Substitutions in a minibinder against an MmcQ-like protein

The starting design is a 94-residue minibinder modelled against an MmcQ-like protein from Flavobacteriales.

Starting design: HLKKYTPEEAAELNKILAKRMKEAIEKLKQFPDYDDIDLDFQEKLAEAAEKGEANSPKAIAEAQRALKMLLDMIEMSKQLEKEGAEDEDDDDNQ

Target: MTAHDRVVARLRAHCLAKPGTTEELPFDDRTLVFKVGGKMFCLLDAFEFEGCGMKCAPDRISELRAEFEGVTTGPYLNPKHWNSVHPEPFGDVPWEIFLDLVDHSYALVWQGLTKKVKLAIEERESGDEAFAT

Predicted structure:
Amino acid sequence: MTAHDRVVARLRAHCLAKPGTTEELPFDDRTLVFKVGGKMFCLLDAFEFEGCGMKCAPDRISELRAEFEGVTTGPYLNPKHWNSVHPEPFGDVPWEIFLDLVDHSYALVWQGLTKKVKLAIEERESGDEAFAT
Amino acid sequence: HLKKYTPEEAAELNKILAKRMKEAIEKLKQFPDYDDIDLDFQEKLAEAAEKGEANSPKAIAEAQRALKMLLDMIEMSKQLEKEGAEDEDDDDNQ
Repeated sequence: MTAHDRVVARLRAHCLAKPGTTEELPFDDRTLVFKVGGKMFCLLDAFEFEGCGMKCAPDRISELRAEFEGVTTGPYLNPKHWNSVHPEPFGDVPWEIFLDLVDHSYALVWQGLTKKVKLAIEERESGDEAFAT
Repeated sequence: HLKKYTPEEAAELNKILAKRMKEAIEKLKQFPDYDDIDLDFQEKLAEAAEKGEANSPKAIAEAQRALKMLLDMIEMSKQLEKEGAEDEDDDDNQ
């Protein structure tokens, strides 16, 4: 298993551990998208991984781009709300910060979900936990 | 075994893709929560396809991916608008 494959596997595990997360290929056969409540929070190229698109609070976007060369705009997604984040060794973002930014993206998307959708996810996750044992 | 197009087929497909992308962009603008998409980027991609500046198999695949993203966002926006209408009275109750 290559270092590239190990990084992708670690990221997938991190995302899928979050409540209500789905893993999808909605646009093509290589763009892996993690969603919660039908909304994207993390996107990556599963075959040529160098980083992820992820949502970011507006007041953090410019600070992160100024601090890290590995935090940039990306294609397709609105740069007012989305960063492209490149962790080591592909960019200069330390792995712990990279995962914190994934968490931040998930939290932002979760906060925007309706009460009905949040309750449905929480009820399903309670049932899944009961069956996972 | 990549699907290959004659130059004439690629040009015709790109005109169809460009038209569909432009229509999807205008429809997506009608939803208040469309903010996730860089519409300027999408419009430039559609214009390149329309002008015959993007006829390679890679460029066609790019345009197809962009269109699918626009359509997915429209469907998600329709679903969210429907769900919001169903929950309206509950959210007003305090």

The binder lays a loop, D35 to D38, along target Y76 to W82, and rests F41 of helix 2 on target P75 and Y76. Its helix 3 runs from target F27 and D28 past K35 and K39 to K116. All structures and binding outcomes here are computed, and none has been measured. The starting sequence is our first working design.

1. Binder R65, in helix 3, forms a salt bridge with target D28 and a hydrogen bond with Y76. Is the binder improved by R65H? It appears not; predicted binding worsens. The mutant has no reliable pose, but histidine, shorter and mostly uncharged, probably cannot replace that bridge.

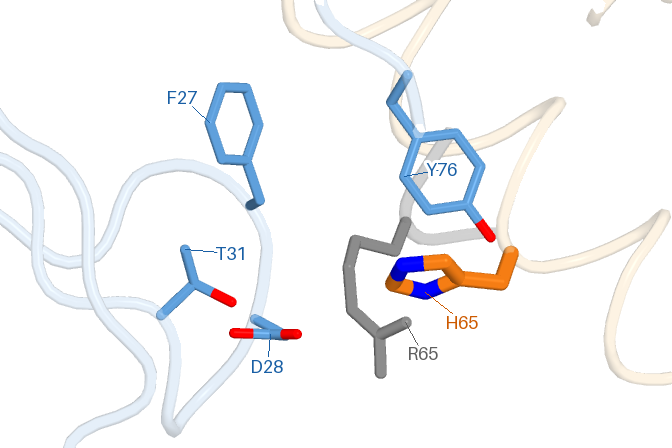
R65H near target F27, D28, T31 and Y76, with the old side chain gray, the new one orange and target residues blue. In every panel, a dashed line is a polar contact in that particular model; the text counts only contacts that most of the models share.

2. Binder D36 pairs with target K55 and hydrogen-bonds to N78 and W82; binder K68 and M69 lie against target F27, and M69 also meets Y76. How does binding shift, if at all, with D36E, K68G and M69F? It is predicted to shift downward. No dependable placement emerges, and the blame cannot be divided.

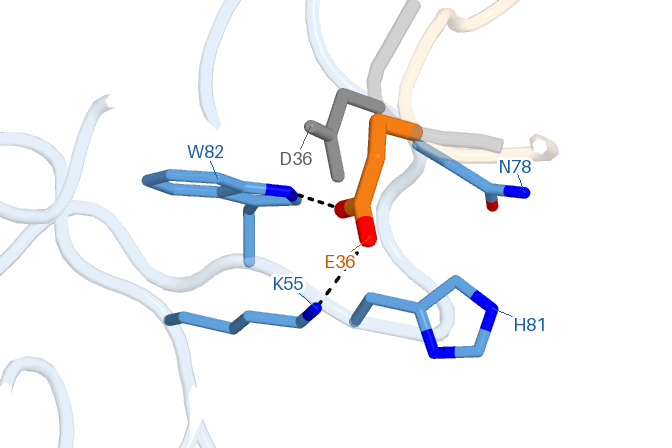
D36E near target K55, N78, H81 and W82.

3. What is your verdict on D36F alone, at the loop position facing target K55 and W82: tighter, looser or the same? Far looser, by prediction, with no trustworthy pose. A bulky, uncharged ring presumably cannot satisfy partners suited to a small carboxylate.

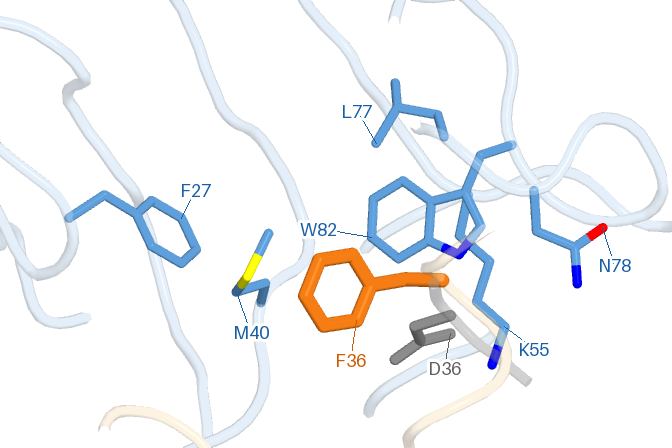
D36F among target F27, M40, K55, N78 and W82.

4. Binder E83, in helix 3, grazes target V117. If the binder carried E83D, would binding get stronger? No, it is expected to stay about the same. The shorter acid settles against target T114, apparently an even trade, and is not kept.

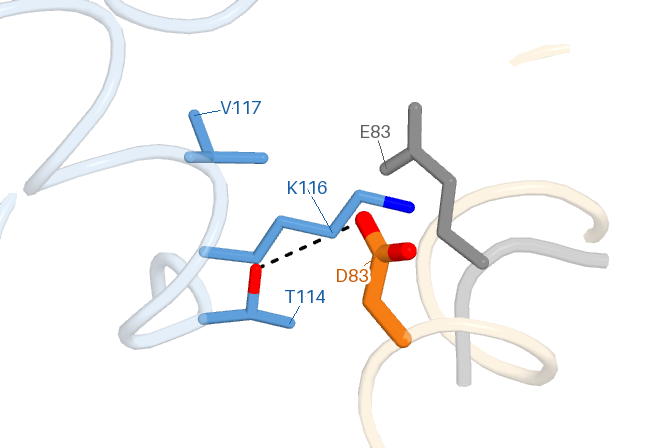
E83D beside target T114, K116 and V117.

5. Binder I37 brushes the target's Y76 to N78 loop, while binder K68 leans on target F27. Do I37F and K68M improve matters? It appears not; modelled binding weakens. Without a credible pose, contacts cannot tell us why.

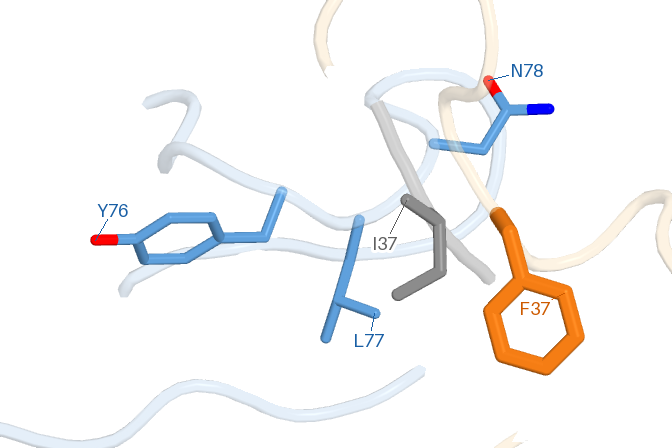
I37F beside target Y76, L77 and N78.

6. Binder D72, in helix 3, touches target F27 and forms a salt bridge with K35. Which way does D72E move binding? Predicted binding hardly moves, and D72 stays. Glutamate meets target P26 and F27 without the bridge, while binder D38 leaves target L77. The added packing may offset those losses.

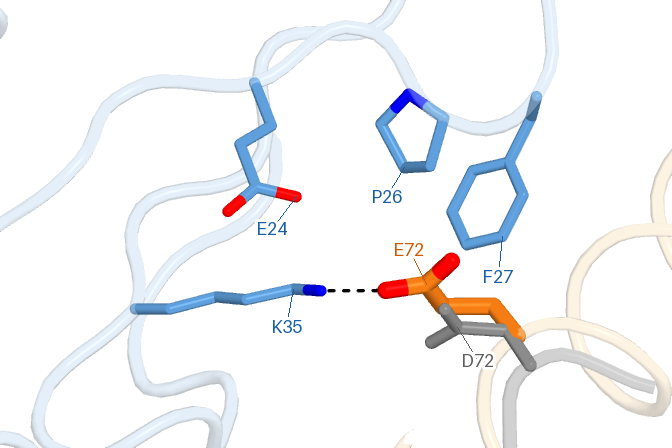
D72E near target E24, P26, F27 and K35.

7. Along helix 3, R65 holds target D28 and Y76, K68 meets target F27, and L80 meets target K39. Is binding tighter, looser or the same with R65Y, K68F and L80D? Looser, the prediction says, and the pose is uncertain. Losing arginine's charge would fit the R65H result, though nothing isolates it here.

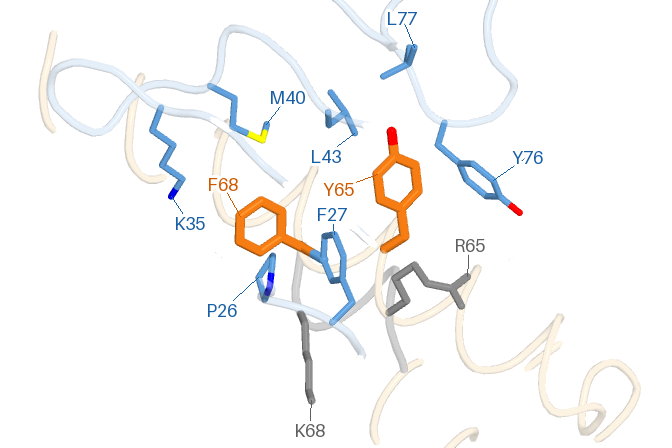
R65Y and K68F near target P26, F27, Y76 and L77.

8. Binder D38 shares a backbone hydrogen bond with target Y76 and nestles against L77 and P79. Would D38Q strengthen binding? No, it is predicted to weaken sharply, leaving no clear pose. Glutamine has the same backbone, so that bond is no explanation; perhaps aspartate helps shape the binder's loop.

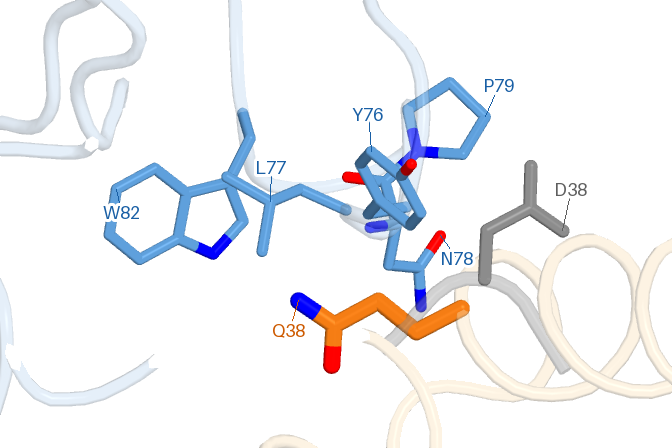
D38Q laid onto the earlier design's pose, near target Y76, L77 and P79.

9. Binder M73, in helix 3, only skims target M40. Is the design improved by M73Q? It appears so: predicted binding strengthens, and this becomes the working design. Glutamine makes no lasting target contact, but binder M69 now reaches target L77, so the benefit may be indirect.

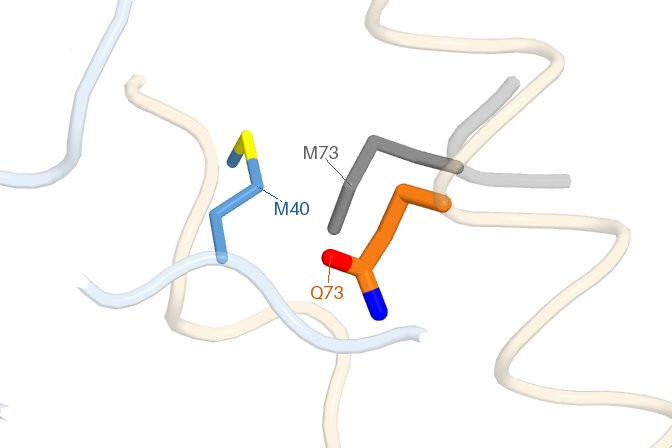
M73Q beside target M40.

10. Binder K68 and D72 both touch target F27, and D72 pairs with target K35. How does binding respond to K68N and D72P? It falls steeply in the prediction, with no settled pose. Proline lacks the backbone hydrogen a helix needs, making it the likelier culprit.

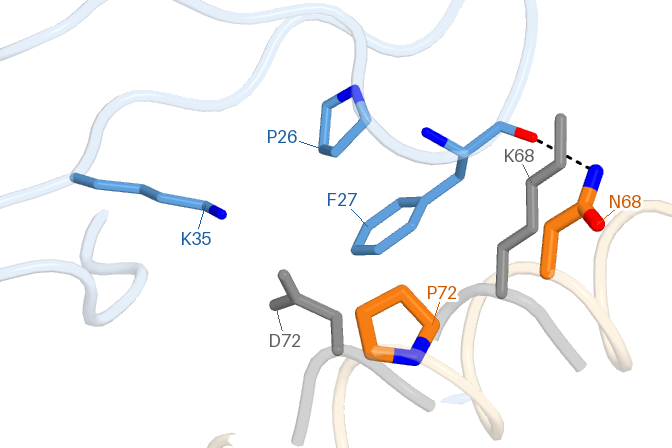
K68N and D72P near target P26, F27 and K35.

11. Binder D35 meets target N78 and H81, binder D38 lies along target Y76, L77 and P79, and binder R65 holds target D28 and Y76. What is your verdict on D35A, D38P and R65F? Much looser, as computed, with no reliable placement. Disturbing the loop and removing arginine's charge could both contribute.

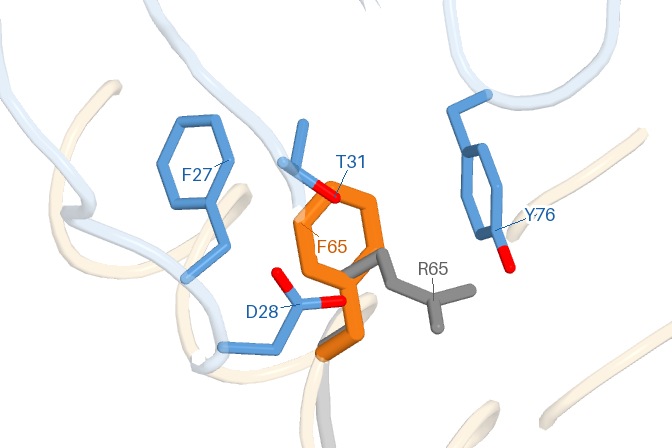
R65F laid onto the earlier design's pose, near target F27, D28, T31 and Y76.

12. In helix 3, A66 sits against target Y76, and M76 against target G38 and K39. Would binding get stronger with A66G and M76T? Yes, it is predicted to get much stronger, and both join the working design. G66 just grazes target Y76, and T76 keeps target G38. Binder E62 gains a backbone hydrogen bond to target Y76 and binder D36 a salt bridge to target K39, although binder M69 leaves target L77. Smaller residues may let the helix seat closer, but neither earns the credit alone.

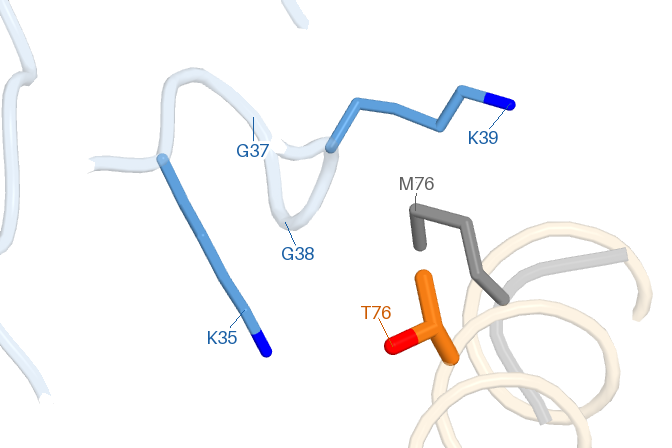
M76T near target K35, G37, G38 and K39.

13. Binder F41 covers target P75 and Y76; binder D72 meets target F27 and K35, close to the like-charged E24. Do F41Y and D72T help? It appears not; predicted binding is far worse. Tyrosine keeps the ring's contacts, but threonine retains only target F27. Salt bridges from binder D35 to target K55 and binder D36 to target K39 also vanish, suggesting that lost charge pairing contributes.

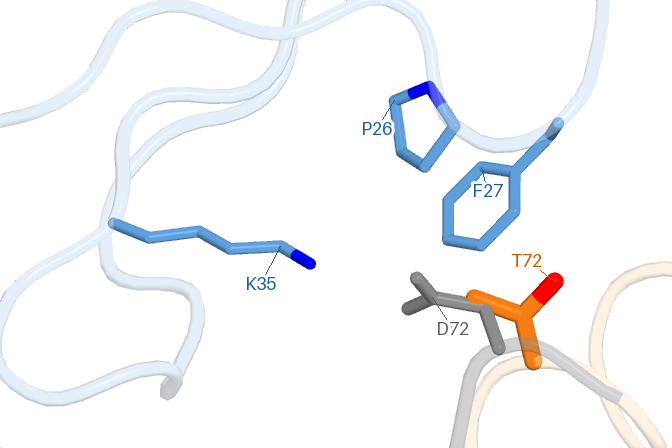
D72T near target P26, F27 and K35.

14. Take binder F41 again, on target P75 and Y76. How does binding shift with F41L alone? Downward, in the model. Leucine keeps target Y76 but misses P75, and binder D35 loses its bridge to target K55. A flat ring probably covers proline better than a branched chain does.

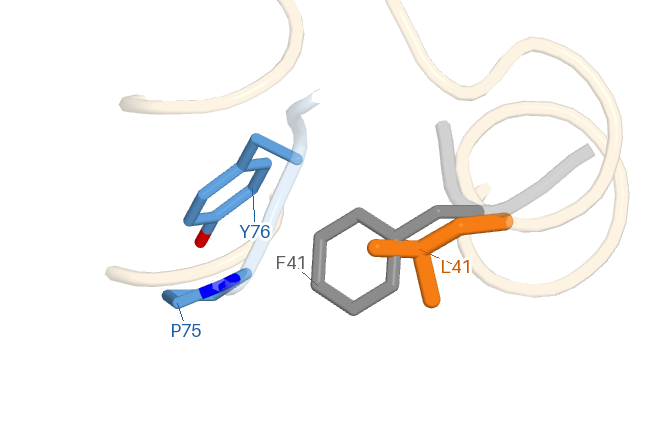
F41L beside target P75 and Y76.

15. Binder D87, late in helix 3, forms a salt bridge with target K116. Is D87A tighter, looser or the same? About the same, by prediction, so it is not kept. Alanine still touches target K116 without the bridge, suggesting that this charge pair adds little.

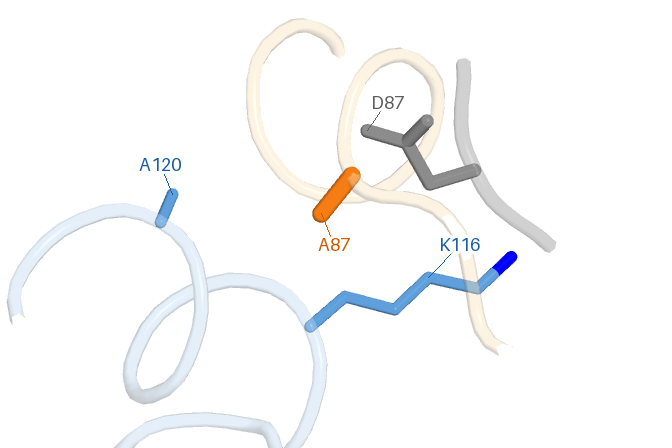
D87A near target K116 and A120, with the old binder laid onto the new pose.

16. Binder K68 rests on target F27, binder G84 has no regular partner, and binder D87 pairs with target K116. Would K68G, G84R and D87E strengthen binding? Yes, predicted binding rises, and all three enter the working design. G68 skims target P26 and F27, R84 brushes target T114, and E87 lies on T114 while hydrogen-bonding to the target's K115 backbone. Binder M69 regains target L77. Glutamate's reach may help, though no substitution is isolated.

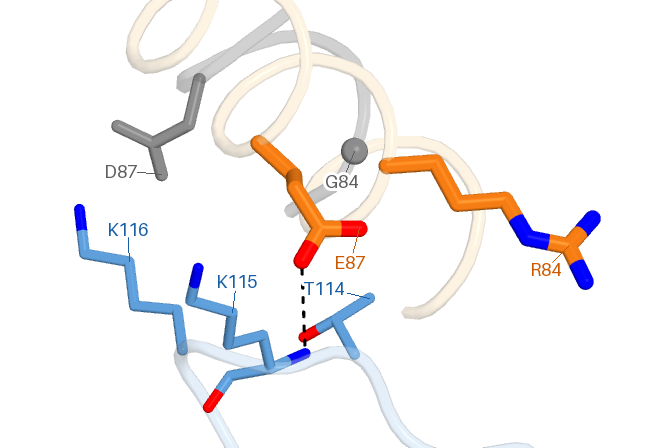
D87E and G84R near target T114, K115 and K116, with the old binder laid onto the new pose.

17. Binder D72 meets target P26, F27 and K35, binder L80 meets target K39, and binder E87 meets target T114 and K115. Is the binder improved by D72P, L80F and E87A? It appears not; computed binding worsens greatly. These positions lose target P26, K35, K39 and K115, while binder F41 slips off target P75. Such distant effects suggest that proline distorts helix 3, though the other substitutions may share the blame.

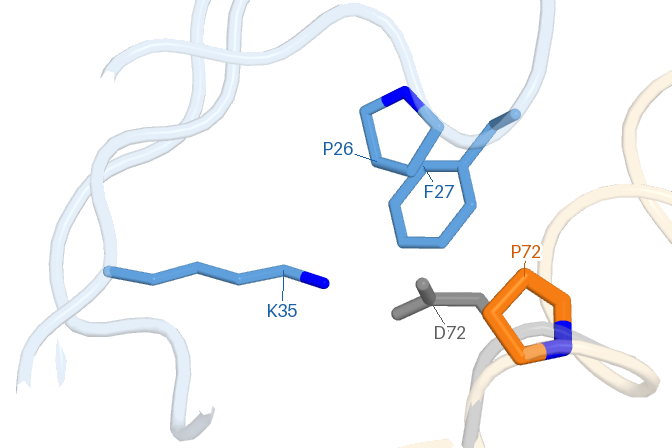
D72P near target P26, F27 and K35.

18. Binder M69 lies among target F27, Y76 and L77, binder E83 touches target V117, and binder D90 pairs with target K116. Where does binding go with M69R, E83D and D90F? Far downward, as predicted. R69 loses target L77, D83 makes only glancing contact, and F90 finds no steady partner, although binder E86 takes up target K116. Placing a charge in a hydrophobic patch is one plausible cost.

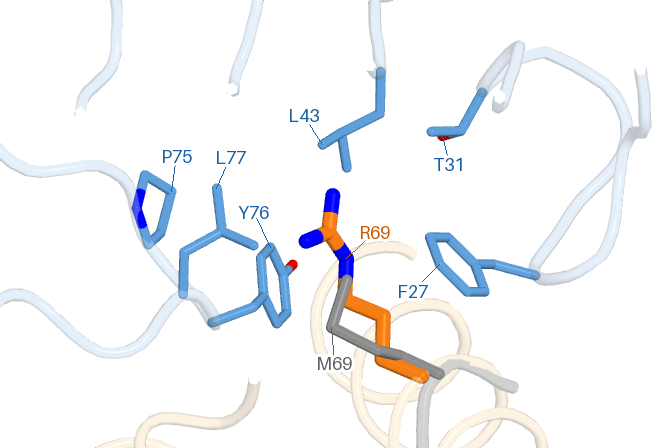
M69R among target F27, L43, Y76 and L77.

The best design is mutant 16, which carries A66G, K68G, M73Q, M76T, G84R and D87E. It is predicted to bind far better than the start, through a confidently modelled interface.

Its sequence: HLKKYTPEEAAELNKILAKRMKEAIEKLKQFPDYDDIDLDFQEKLAEAAEKGEANSPKAIAEAQRGLGMLLDQIETSKQLEKERAEEEDDDDNQ

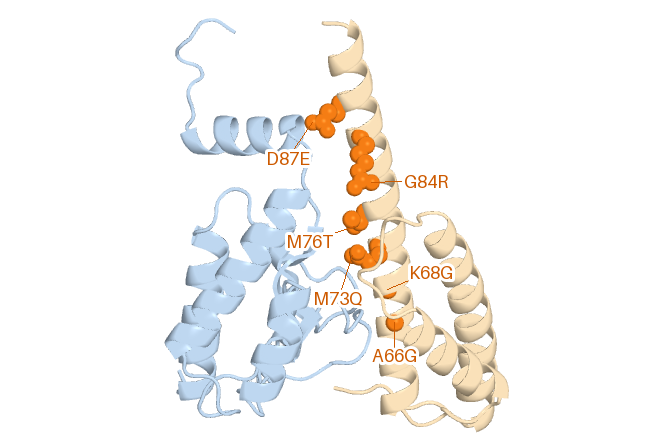
The final complex, with the target pale blue, the binder pale orange and side chains that differ from the start as orange spheres.

So what does this target want? The predictions favor a binder loop that pairs its backbone with target Y76 and N78, with aspartate at 36 for target K55 and W82 and another at 38. They favor phenylalanine at binder 41 over target P75 and Y76, and arginine at binder 65 opposite target D28. The best model also keeps a flexible hydrophobic side chain at 69 among target F27, Y76 and L77, and an acid at 72, where aspartate and glutamate fare alike.

Elsewhere on helix 3, the predictions favor glutamine at 73, the smaller G66 and T76 as a pair, and G68, R84 and E87 as a group. They argue against a bulky ring at 36, glutamine at 38, leucine at 41 and histidine at 65. Proline at 72 and a charge at 69 also look worth avoiding, though that evidence comes only from combined substitutions.